The starting design was an antibody Fv modelled against a lipoyl-binding domain-containing protein from the FCB group of bacteria, with loops from both VH and VL resting on the target's strands and loops. All structures and effects on binding described here were computed, and none has been tested by experiment.

Target sequence: MAFIVRSGERSFRISPRLVESTEHEDHYLVLMDDSEHRLSVTRITPTHLSILLGNKSYNVEVERSGSDYRVTTRGEVFTFRVADEFLQSSEEASASGEAVITAPMPGLVVKILVSEGDEVRAGQGLLVLEAMKMQNEIPAPGSGTVREVPVQEGNTVMTGDILVVID

Starting design: VH: EVQLVESGGGLVQPGGSLRLSCAASGFTEDDYIGHWVRQAPGKGLEWVASIFTYNDETSYADSVKGRFTISADTSKNTAYLQMNSLRAEDTAVYYCARGSKETGNSNAFAYWGQGTLVTVSS VL: DIQMTQSPSSLSASVGDRVTITCRASQSISRALAWYQQKPGKAPKLLIYSGSSLLSGVPSRFSGSRSGTDFTLTISSLQPEDFATYYCQQAYNNYLTFGQGTKVEIK

Structure prediction before any mutation:
Amino acid sequence: MAFIVRSGERSFRISPRLVESTEHEDHYLVLMDDSEHRLSVTRITPTHLSILLGNKSYNVEVERSGSDYRVTTRGEVFTFRVADEFLQSSEEASASGEAVITAPMPGLVVKILVSEGDEVRAGQGLLVLEAMKMQNEIPAPGSGTVREVPVQEGNTVMTGDILVVID
Amino acid sequence: EVQLVESGGGLVQPGGSLRLSCAASGFTEDDYIGHWVRQAPGKGLEWVASIFTYNDETSYADSVKGRFTISADTSKNTAYLQMNSLRAEDTAVYYCARGSKETGNSNAFAYWGQGTLVTVSS
Amino acid sequence: DIQMTQSPSSLSASVGDRVTITCRASQSISRALAWYQQKPGKAPKLLIYSGSSLLSGVPSRFSGSRSGTDFTLTISSLQPEDFATYYCQQAYNNYLTFGQGTKVEIK
Repeated sequence: MAFIVRSGERSFRISPRLVESTEHEDHYLVLMDDSEHRLSVTRITPTHLSILLGNKSYNVEVERSGSDYRVTTRGEVFTFRVADEFLQSSEEASASGEAVITAPMPGLVVKILVSEGDEVRAGQGLLVLEAMKMQNEIPAPGSGTVREVPVQEGNTVMTGDILVVID
Repeated sequence: EVQLVESGGGLVQPGGSLRLSCAASGFTEDDYIGHWVRQAPGKGLEWVASIFTYNDETSYADSVKGRFTISADTSKNTAYLQMNSLRAEDTAVYYCARGSKETGNSNAFAYWGQGTLVTVSS
Repeated sequence: DIQMTQSPSSLSASVGDRVTITCRASQSISRALAWYQQKPGKAPKLLIYSGSSLLSGVPSRFSGSRSGTDFTLTISSLQPEDFATYYCQQAYNNYLTFGQGTKVEIK
């Protein structure tokens, strides 16, 4: 899974992959933009990490506030905003008042509970997605008007596929 | 780097059978929706079949229903198209294809193989 | 089946021309339409998804638009590498269908 990490005016596309996990450390292969990096992470506390990158060791303190991360290492403080690559599109829609509802898991669209033009309220069921033989009702995150329903009953969807767009 | 590679195409007589394979590499997810699309020489694109590997749900174009079977072995990162009772109109280049997370629609094909030719002729 | 009627079937154009290709769905498909480019001997290449969204890495001279069930692919200034066949495809239901294609040729 790729993430967009922002610090001031700079942004980085970061794709970490856990390669090996042992009792004491996790080994990652991290693609940062076009560069590949191998690192190992040891968790000292829930917020304190020891990171080995090549032959260099970093002691890193991480504090989270919402989507913002404050990272302290080697006496310097850095602030990052981290988002899933595809959630960034949802943030832009939210700023415009539009909500894009995506599948939280792979599944089958069993029933569509709304139509284009319907008014919905927060928590109102939009559709039913079947996964692992369990039916999951997908709720509206807020009030609005259903703008689009780009799926039909019987469709198979993957995580992140668009189900409903609400204004 | 992601890649889809088709294999198994060739010359076969009408009424015969052939099995195509679609080998995937560089994909990190265990489950996907896999598609086969064909193109007869000099003609347009025609969707053939899809499989949802999460629960093995399948769909087929009317032109192949009952004769073709799509399947997948996720442990081998390979999807298959078993083609039986082949006809001259099945002559085409067969592509395998997948969506991507970028599109927000698994039926919009961001990834394609290079294709394998199937010729059905006496 | 949802039929996709693509027009024109072919056109001739010069480098620098603005080119417009249209695709009509036989019923509502919401925004679920994709545009592909295909060059001879090659697999198709996705350009546009969700009717108007440009796939990463595709030049900004390509754009898509929608009016009801009518979808349009526009190339704002045709380049030598854009001479190809273009297909629309509905991605709305489980029975996917393509338009018949539009061949864009050198004038």

Residues are numbered sequentially along each chain, not by an antibody scheme, and those labelled VH or VL belong to the binder.

VH supplied much of the nonpolar contact. VH Ile33 lay against target Thr156, Val157 and Met158, VH Phe52 covered target Pro106, Gly107, Thr156 and Met158, and VH Tyr54 reached target Pro106, Ala131 and Met132. In CDR-H3, VH Gly104 and Ser106 hydrogen-bonded to target Ile162 and Asp161, respectively. VL Ser30, Arg31 and Arg66 gathered around target Glu148, while VL Tyr92 and Asn94 met the target stretch from Pro150 to Asn155. Each new design was made from the best so far, the incumbent, and compared with it.

The first design, VL Ser30Arg with VL Tyr92Trp, was predicted to impair binding greatly. In CDR-L1, the serine's hydrogen bond to target Glu148 gave way to an arginine salt bridge with target Glu116 and a bond to the Val149 backbone. In CDR-L3, tryptophan kept the tyrosine's packing on target Pro150, Val151 and Gln152. Framework residue VL Arg66 lost its bridge to target Glu148, so the new charge pair may have come at the expense of an existing one.

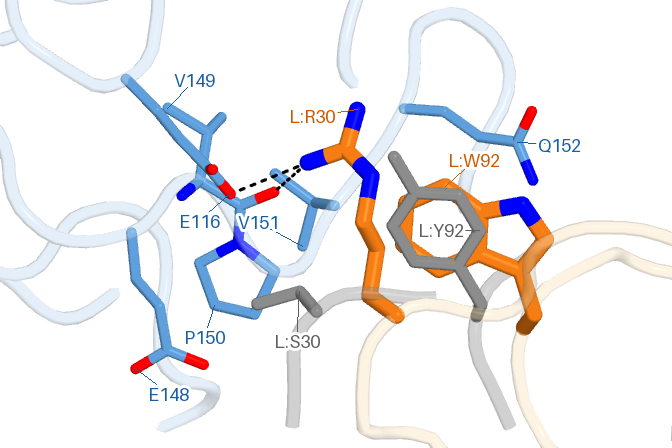
VL Tyr92Trp and Ser30Arg near target Glu116, Glu148 and Pro150, with old side chains in gray, new ones in orange and target residues in blue. The close-ups each come from a single predicted structure, whose polar contacts are dashed; the description keeps to bonds found in a majority of the models.

The binder bearing VH Tyr32Asn and VL Ser30Thr was expected to engage the target far less tightly than the incumbent. The asparagine gave up a glancing CDR-H1 contact with target Met158. The binder shifted, carrying VL Thr30 over to target Gly97, Ser143, Ile166 and Asp167 and costing VH Ile33 and Phe52 some packing. Either replacement could have prompted the move.

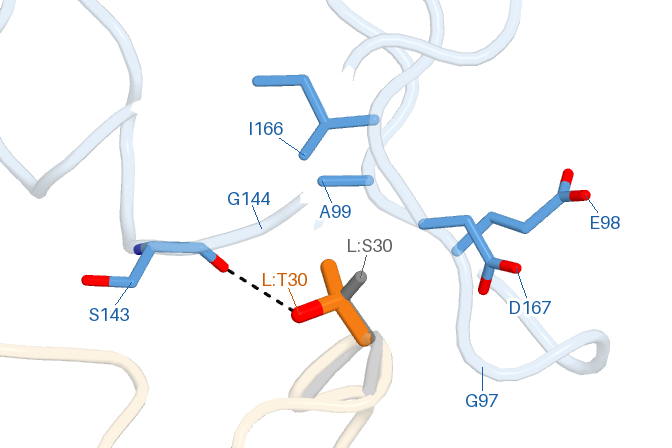
VL Ser30Thr near target Gly97, Ser143, Ile166 and Asp167, with the old binder laid onto the new pose.

According to the prediction, VL Ser30Trp with VL Asn94His made the binder much worse at holding the target. The original side chains had hydrogen-bonded to target Glu148 and the Gly154 backbone, respectively. Rings may have fitted these polar sites poorly, but the binder could not be placed reliably enough to tell.

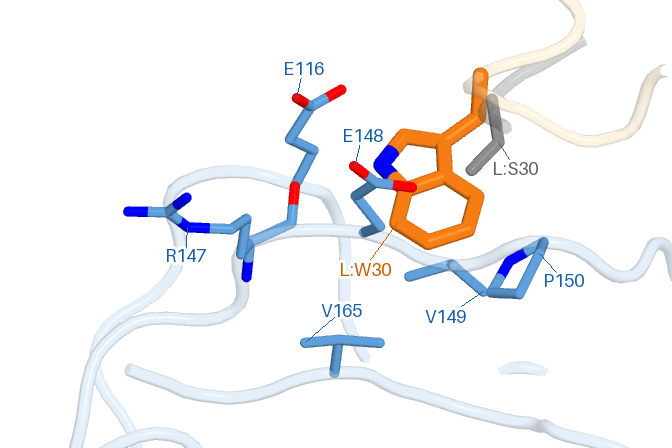
VL Ser30Trp, superimposed on the earlier pose, beside target Glu116, Glu148 and Pro150.

For VH Glu29Asp with VH Phe52Asp, predicted affinity was far lower than the incumbent's. Shortening VH Glu29 removed a faint contact with target Met158. In CDR-H2, aspartate retained only target Thr156 among the phenylalanine's partners, although VH Asn55 gained packing on target Gly107. A charge beside this largely nonpolar patch may have been costly to strip of water.

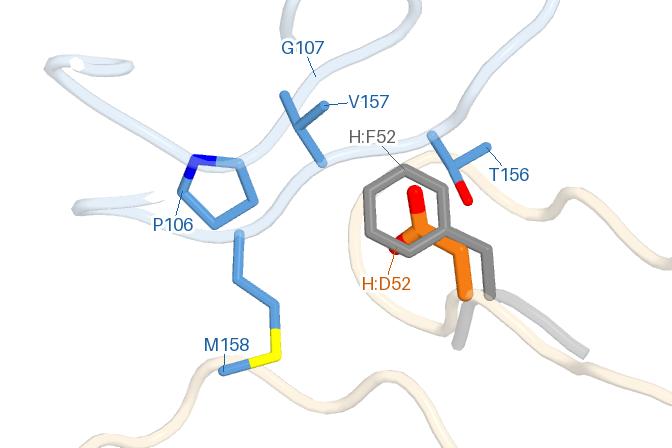
VH Phe52Asp with target Pro106, Gly107, Thr156 and Met158.

Combining VH Gly104Arg with VL Asn94Ile severely weakened modelled binding. The glycine had bonded backbone to backbone with target Ile162, and the asparagine to the backbone of target Gly154. No dependable pose emerged. Isoleucine's side chain cannot hydrogen-bond, and arginine permits fewer backbone shapes than glycine, so either change was a plausible cause.

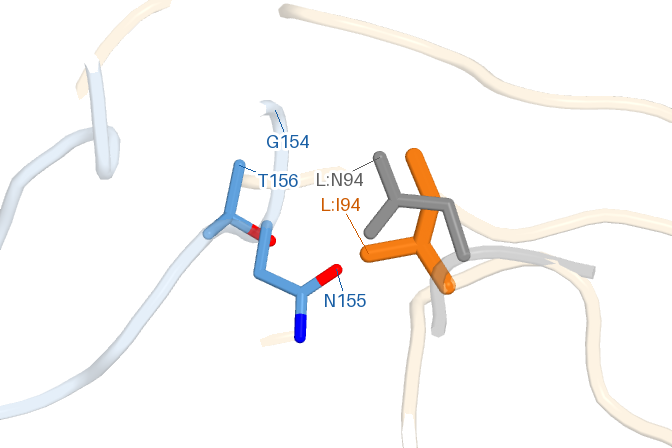
VL Asn94Ile, laid onto the earlier pose, beside target Gly154, Asn155 and Thr156.

With VH Asn105His and VL Asn94Tyr, the binder was predicted to grip the target far less tightly than the incumbent, still the starting design. VH Asn105 had only brushed target Asp161, whereas VL Asn94 had made a definite hydrogen bond. That pointed tentatively to the VL replacement, though the new pose was too uncertain to interpret.

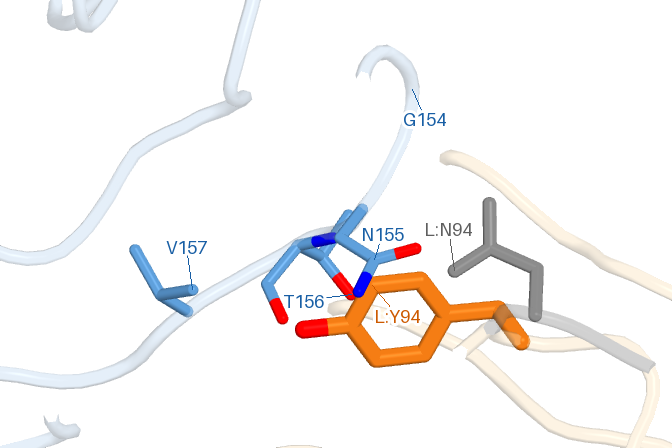
VL Asn94Tyr, overlaid on the earlier pose, with target Gly154 through Val157.

By the prediction, VH Phe52Ser with VL Asn93Ser made the binder better at holding the target. VH Ser52 touched only target Thr156, and VL Ser93 grazed target Gln152 and Asn155 as the asparagine had. Their neighbours, however, rearranged. VH Asn55 gained a hydrogen bond to target Thr156, VL Asn94 gained one to target Asn155, and VH Tyr54 settled on target Gly107. In exchange, VH Tyr54 lost packing on target Met132, and VH Ile33 on target Thr156 and Val157.

A small, neutral residue may have let those neighbours approach. Size alone seemed insufficient, given the earlier result with aspartate, and neither replacement was tried separately. Both were carried forward in the new incumbent.

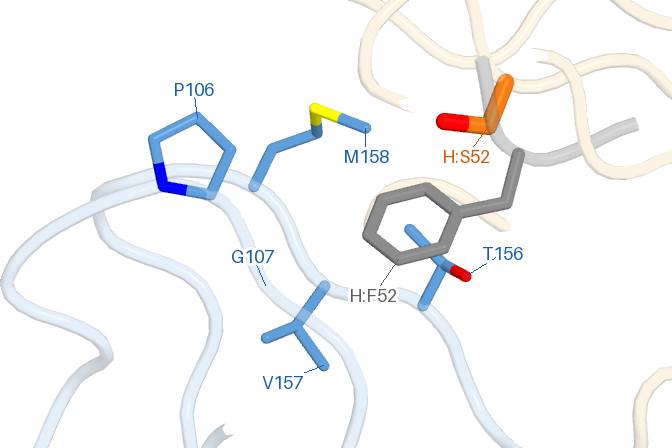
VH Phe52Ser with target Pro106, Gly107, Thr156 and Met158.

The design with VH Asp31Phe and VL Asn94Asp had lower computed affinity than this incumbent. Phenylalanine turned a marginal CDR-H1 contact with target Pro106 into packing, but VH Ser52 lost its contact with target Thr156. VL Asp94 kept the bond to target Asn155 and lost that to the Gly154 backbone, probably because aspartate lacks the amide's hydrogen-bond donor.

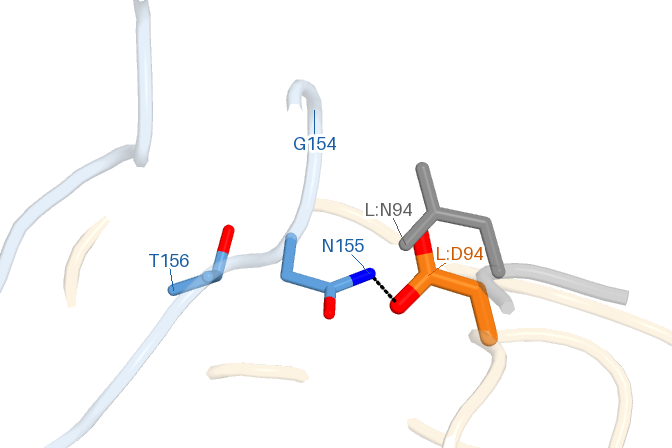
VL Asn94Asp beside target Gly154, Asn155 and Thr156.

Pairing VH Tyr54Phe with VH Gly104Tyr impaired predicted binding. Phenylalanine stayed on target Pro106 and Gly107 and added packing on Ala131 and Met132, but lost the tyrosine's hydrogen bond to the target Met132 backbone. VH Tyr104 preserved the backbone bond to target Ile162 and also leaned against that residue. The extra packing apparently did not repay the missing hydroxyl, the loss of glycine's flexibility, or both.

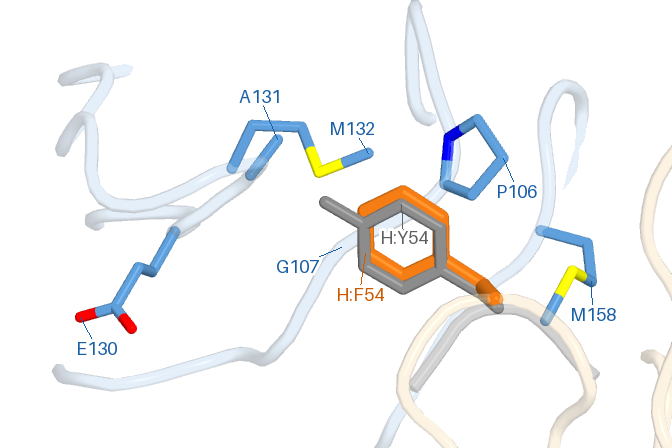
VH Tyr54Phe among target Pro106, Gly107, Ala131 and Met132.

The binder carrying VH Tyr32Arg and VH Glu102Asp was modelled as engaging the target much less tightly than the incumbent. Arginine rested on target Met158, which the tyrosine had only skimmed, and VH Tyr54 gained a bond to the target Pro106 backbone. Neither acid at VH position 102 made a lasting contact. These contacts did not explain the decline.

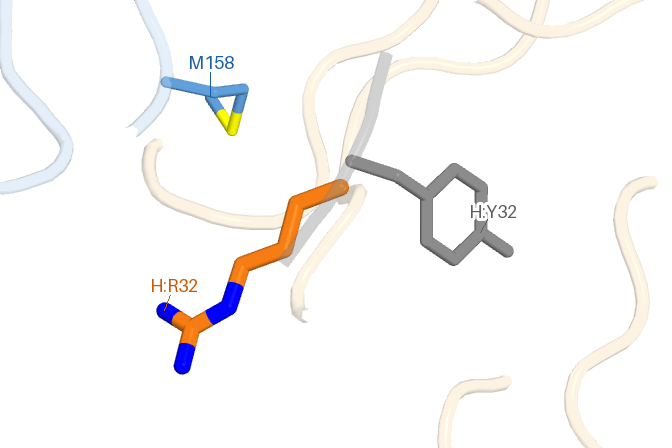
VH Tyr32Arg beside target Met158, with the old binder laid onto the new pose.

According to the prediction, VH Ser106Gly with VL Ser93Asn left the binder far worse at holding the target. VH Ser106 had bonded to target Asp161 through both backbone and side chain, and the new design had no trustworthy pose. Because the VL replacement merely restored a starting residue, suspicion fell more on the lost hydroxyl or a looser CDR-H3, without proof.

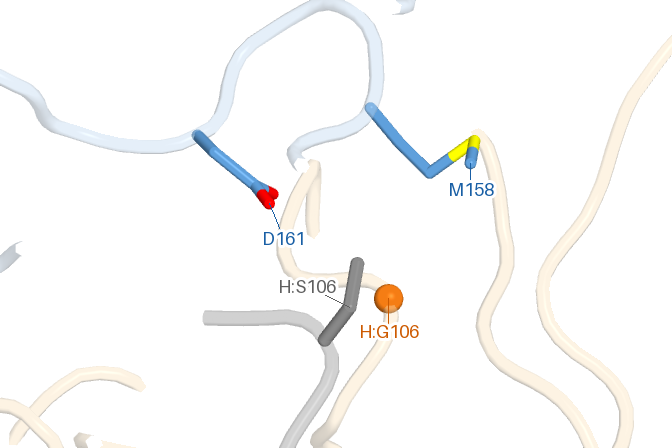
VH Ser106Gly with target Met158 and Asp161.

For VH Asn107Arg with VL Arg31Tyr, predicted affinity was higher than the incumbent's. VH Asn107 had made no steady contact, whereas the longer arginine reached from CDR-H3 to lie against target Asn155 and bond to the Thr156 backbone. VL Tyr31 kept its predecessor's packing on target Glu148 but not its backbone hydrogen bond. That glutamate also lost its bond with VL Ser30 and its bridge with VL Arg66. The new CDR-H3 contacts may have outweighed these losses, although the two replacements could not be credited separately. Both passed into the new incumbent.

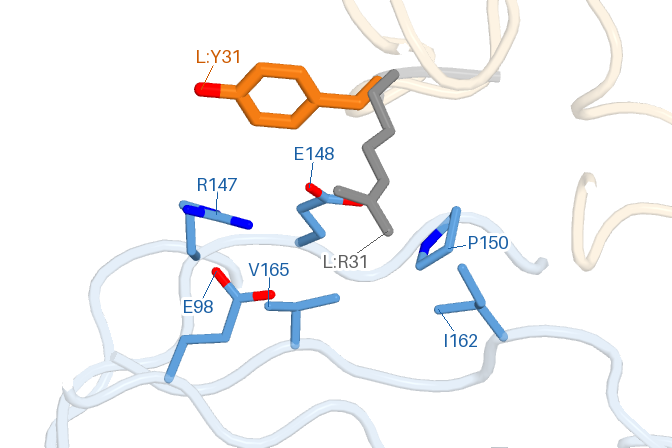
VL Arg31Tyr near target Arg147, Glu148, Pro150 and Ile162.

Introducing VH Asp31Glu and VL Tyr92Gly sharply reduced expected binding. VH Asp31 had been at the fringe of target Pro106 and Met158, while VL Tyr92 had lain along target Pro150, Val151 and Gln152. Removing that ring seemed the likelier cause, but the binder's position was too uncertain to confirm it.

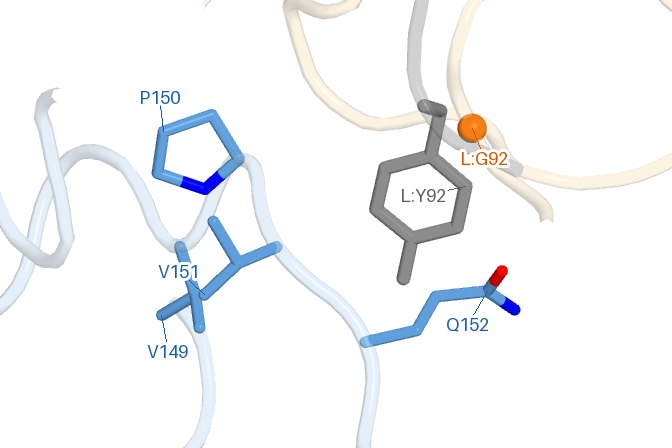
VL Tyr92Gly, superimposed on the earlier pose, with target Val149 through Gln152.

The binder bearing VH Tyr32Asn and VH Arg107Tyr was predicted to hold on far less tightly than the incumbent. VH Asn32 again lost the light contact with target Met158. VH Tyr107 lay on that methionine in place of the arginine's contacts with target Asn155 and Thr156. The pose shifted, and VL Asn94 lost its bonds to target Gly154 and Asn155, suggesting that packing was a poor substitute for hydrogen bonds along this strand.

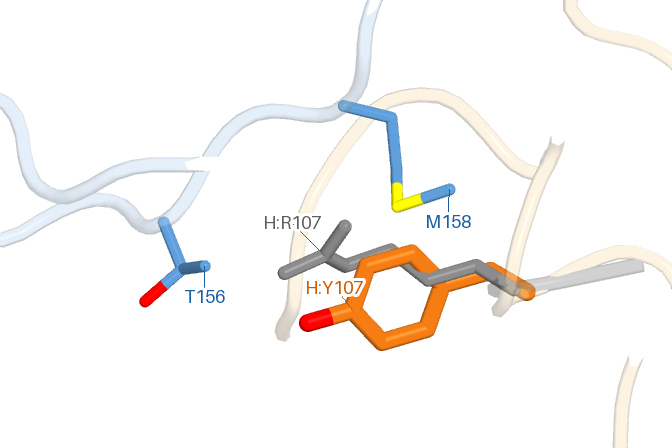
VH Arg107Tyr near target Thr156 and Met158, with the old binder laid onto the new pose.

In the prediction, VH Tyr32Arg with VH Tyr54Trp made the binder much worse at holding the target. VH Tyr32 had grazed target Met158, and VH Tyr54 had combined packing with a bond to the target Met132 backbone. No reliable pose was found. Tryptophan is bulkier and lacks the hydroxyl, but VH Tyr32Arg had already appeared in a poorly ranked design, so the cause remained open.

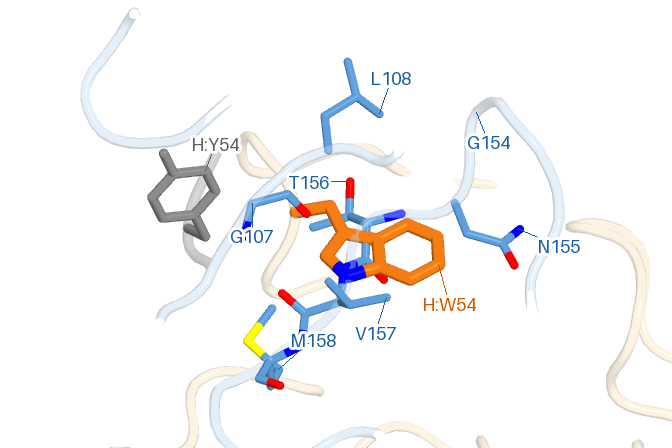
VH Tyr54Trp, overlaid on the earlier pose, near target Gly107, Leu108 and Thr156.

The design with VL Ser30His and VL Tyr92Ser had far lower computed affinity than the incumbent. By this stage VL Ser30 had been bonding to the target Val149 backbone, next to the stretch covered by VL Tyr92. Enlarging one residue and shrinking the other may have spoiled both fits, though the new contacts could not be established.

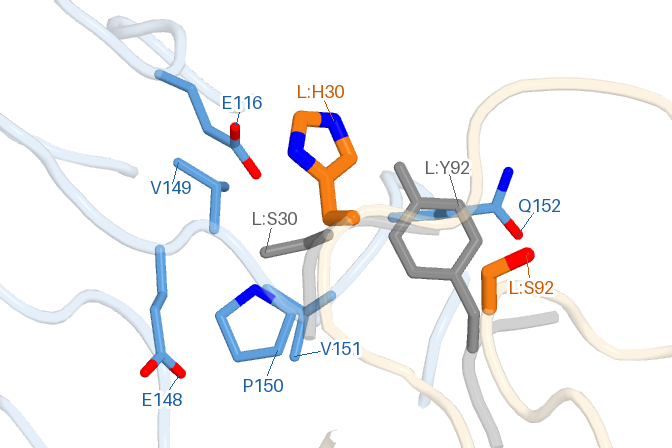
VL Tyr92Ser and Ser30His, laid onto the earlier pose, with target Glu148 through Gln152.

The best design overall therefore carried VH Phe52Ser, VH Asn107Arg, VL Arg31Tyr and VL Asn93Ser. Its interface was modelled with confidence, and its predicted binding was far better than that of the starting design.

Final design: VH: EVQLVESGGGLVQPGGSLRLSCAASGFTEDDYIGHWVRQAPGKGLEWVASISTYNDETSYADSVKGRFTISADTSKNTAYLQMNSLRAEDTAVYYCARGSKETGNSRAFAYWGQGTLVTVSS VL: DIQMTQSPSSLSASVGDRVTITCRASQSISYALAWYQQKPGKAPKLLIYSGSSLLSGVPSRFSGSRSGTDFTLTISSLQPEDFATYYCQQAYSNYLTFGQGTKVEIK

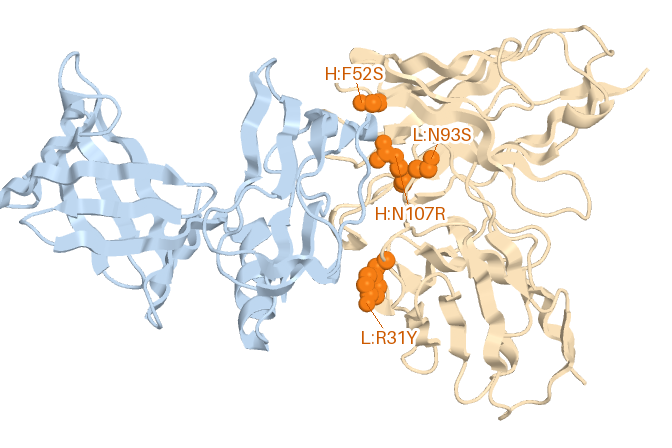
The whole final complex, with the target in pale blue, the binder in pale orange and side chains that differ from the start as orange spheres.

Taken together, the predictions favored hydrogen bonds along the target strand from Gly154 to Thr156, supplied by the amides of VL Asn94 and VH Asn55 and the long side chain of VH Arg107, with a small, neutral serine at VH position 52. They favored keeping VH Gly104 and Ser106 against target Ile162 and Asp161. Packing came from VH Ile33 on target Met158, VL Ala32 on target Pro150, and tyrosines: VH Tyr54 on target Pro106 and Gly107, VL Tyr31 on target Glu148, and VL Tyr92 on target Pro150 to Gln152.

The predictions disfavored designs that enlarged VL Ser30, put an acid at VH position 52, or replaced VL Tyr92, VL Asn94, VH Tyr54 or even the lightly engaged VH Tyr32. Since every replacement came paired with another, these preferences remained inferences, but they pointed toward preserving hydrogen bonds to the target's backbone ahead of adding bulk.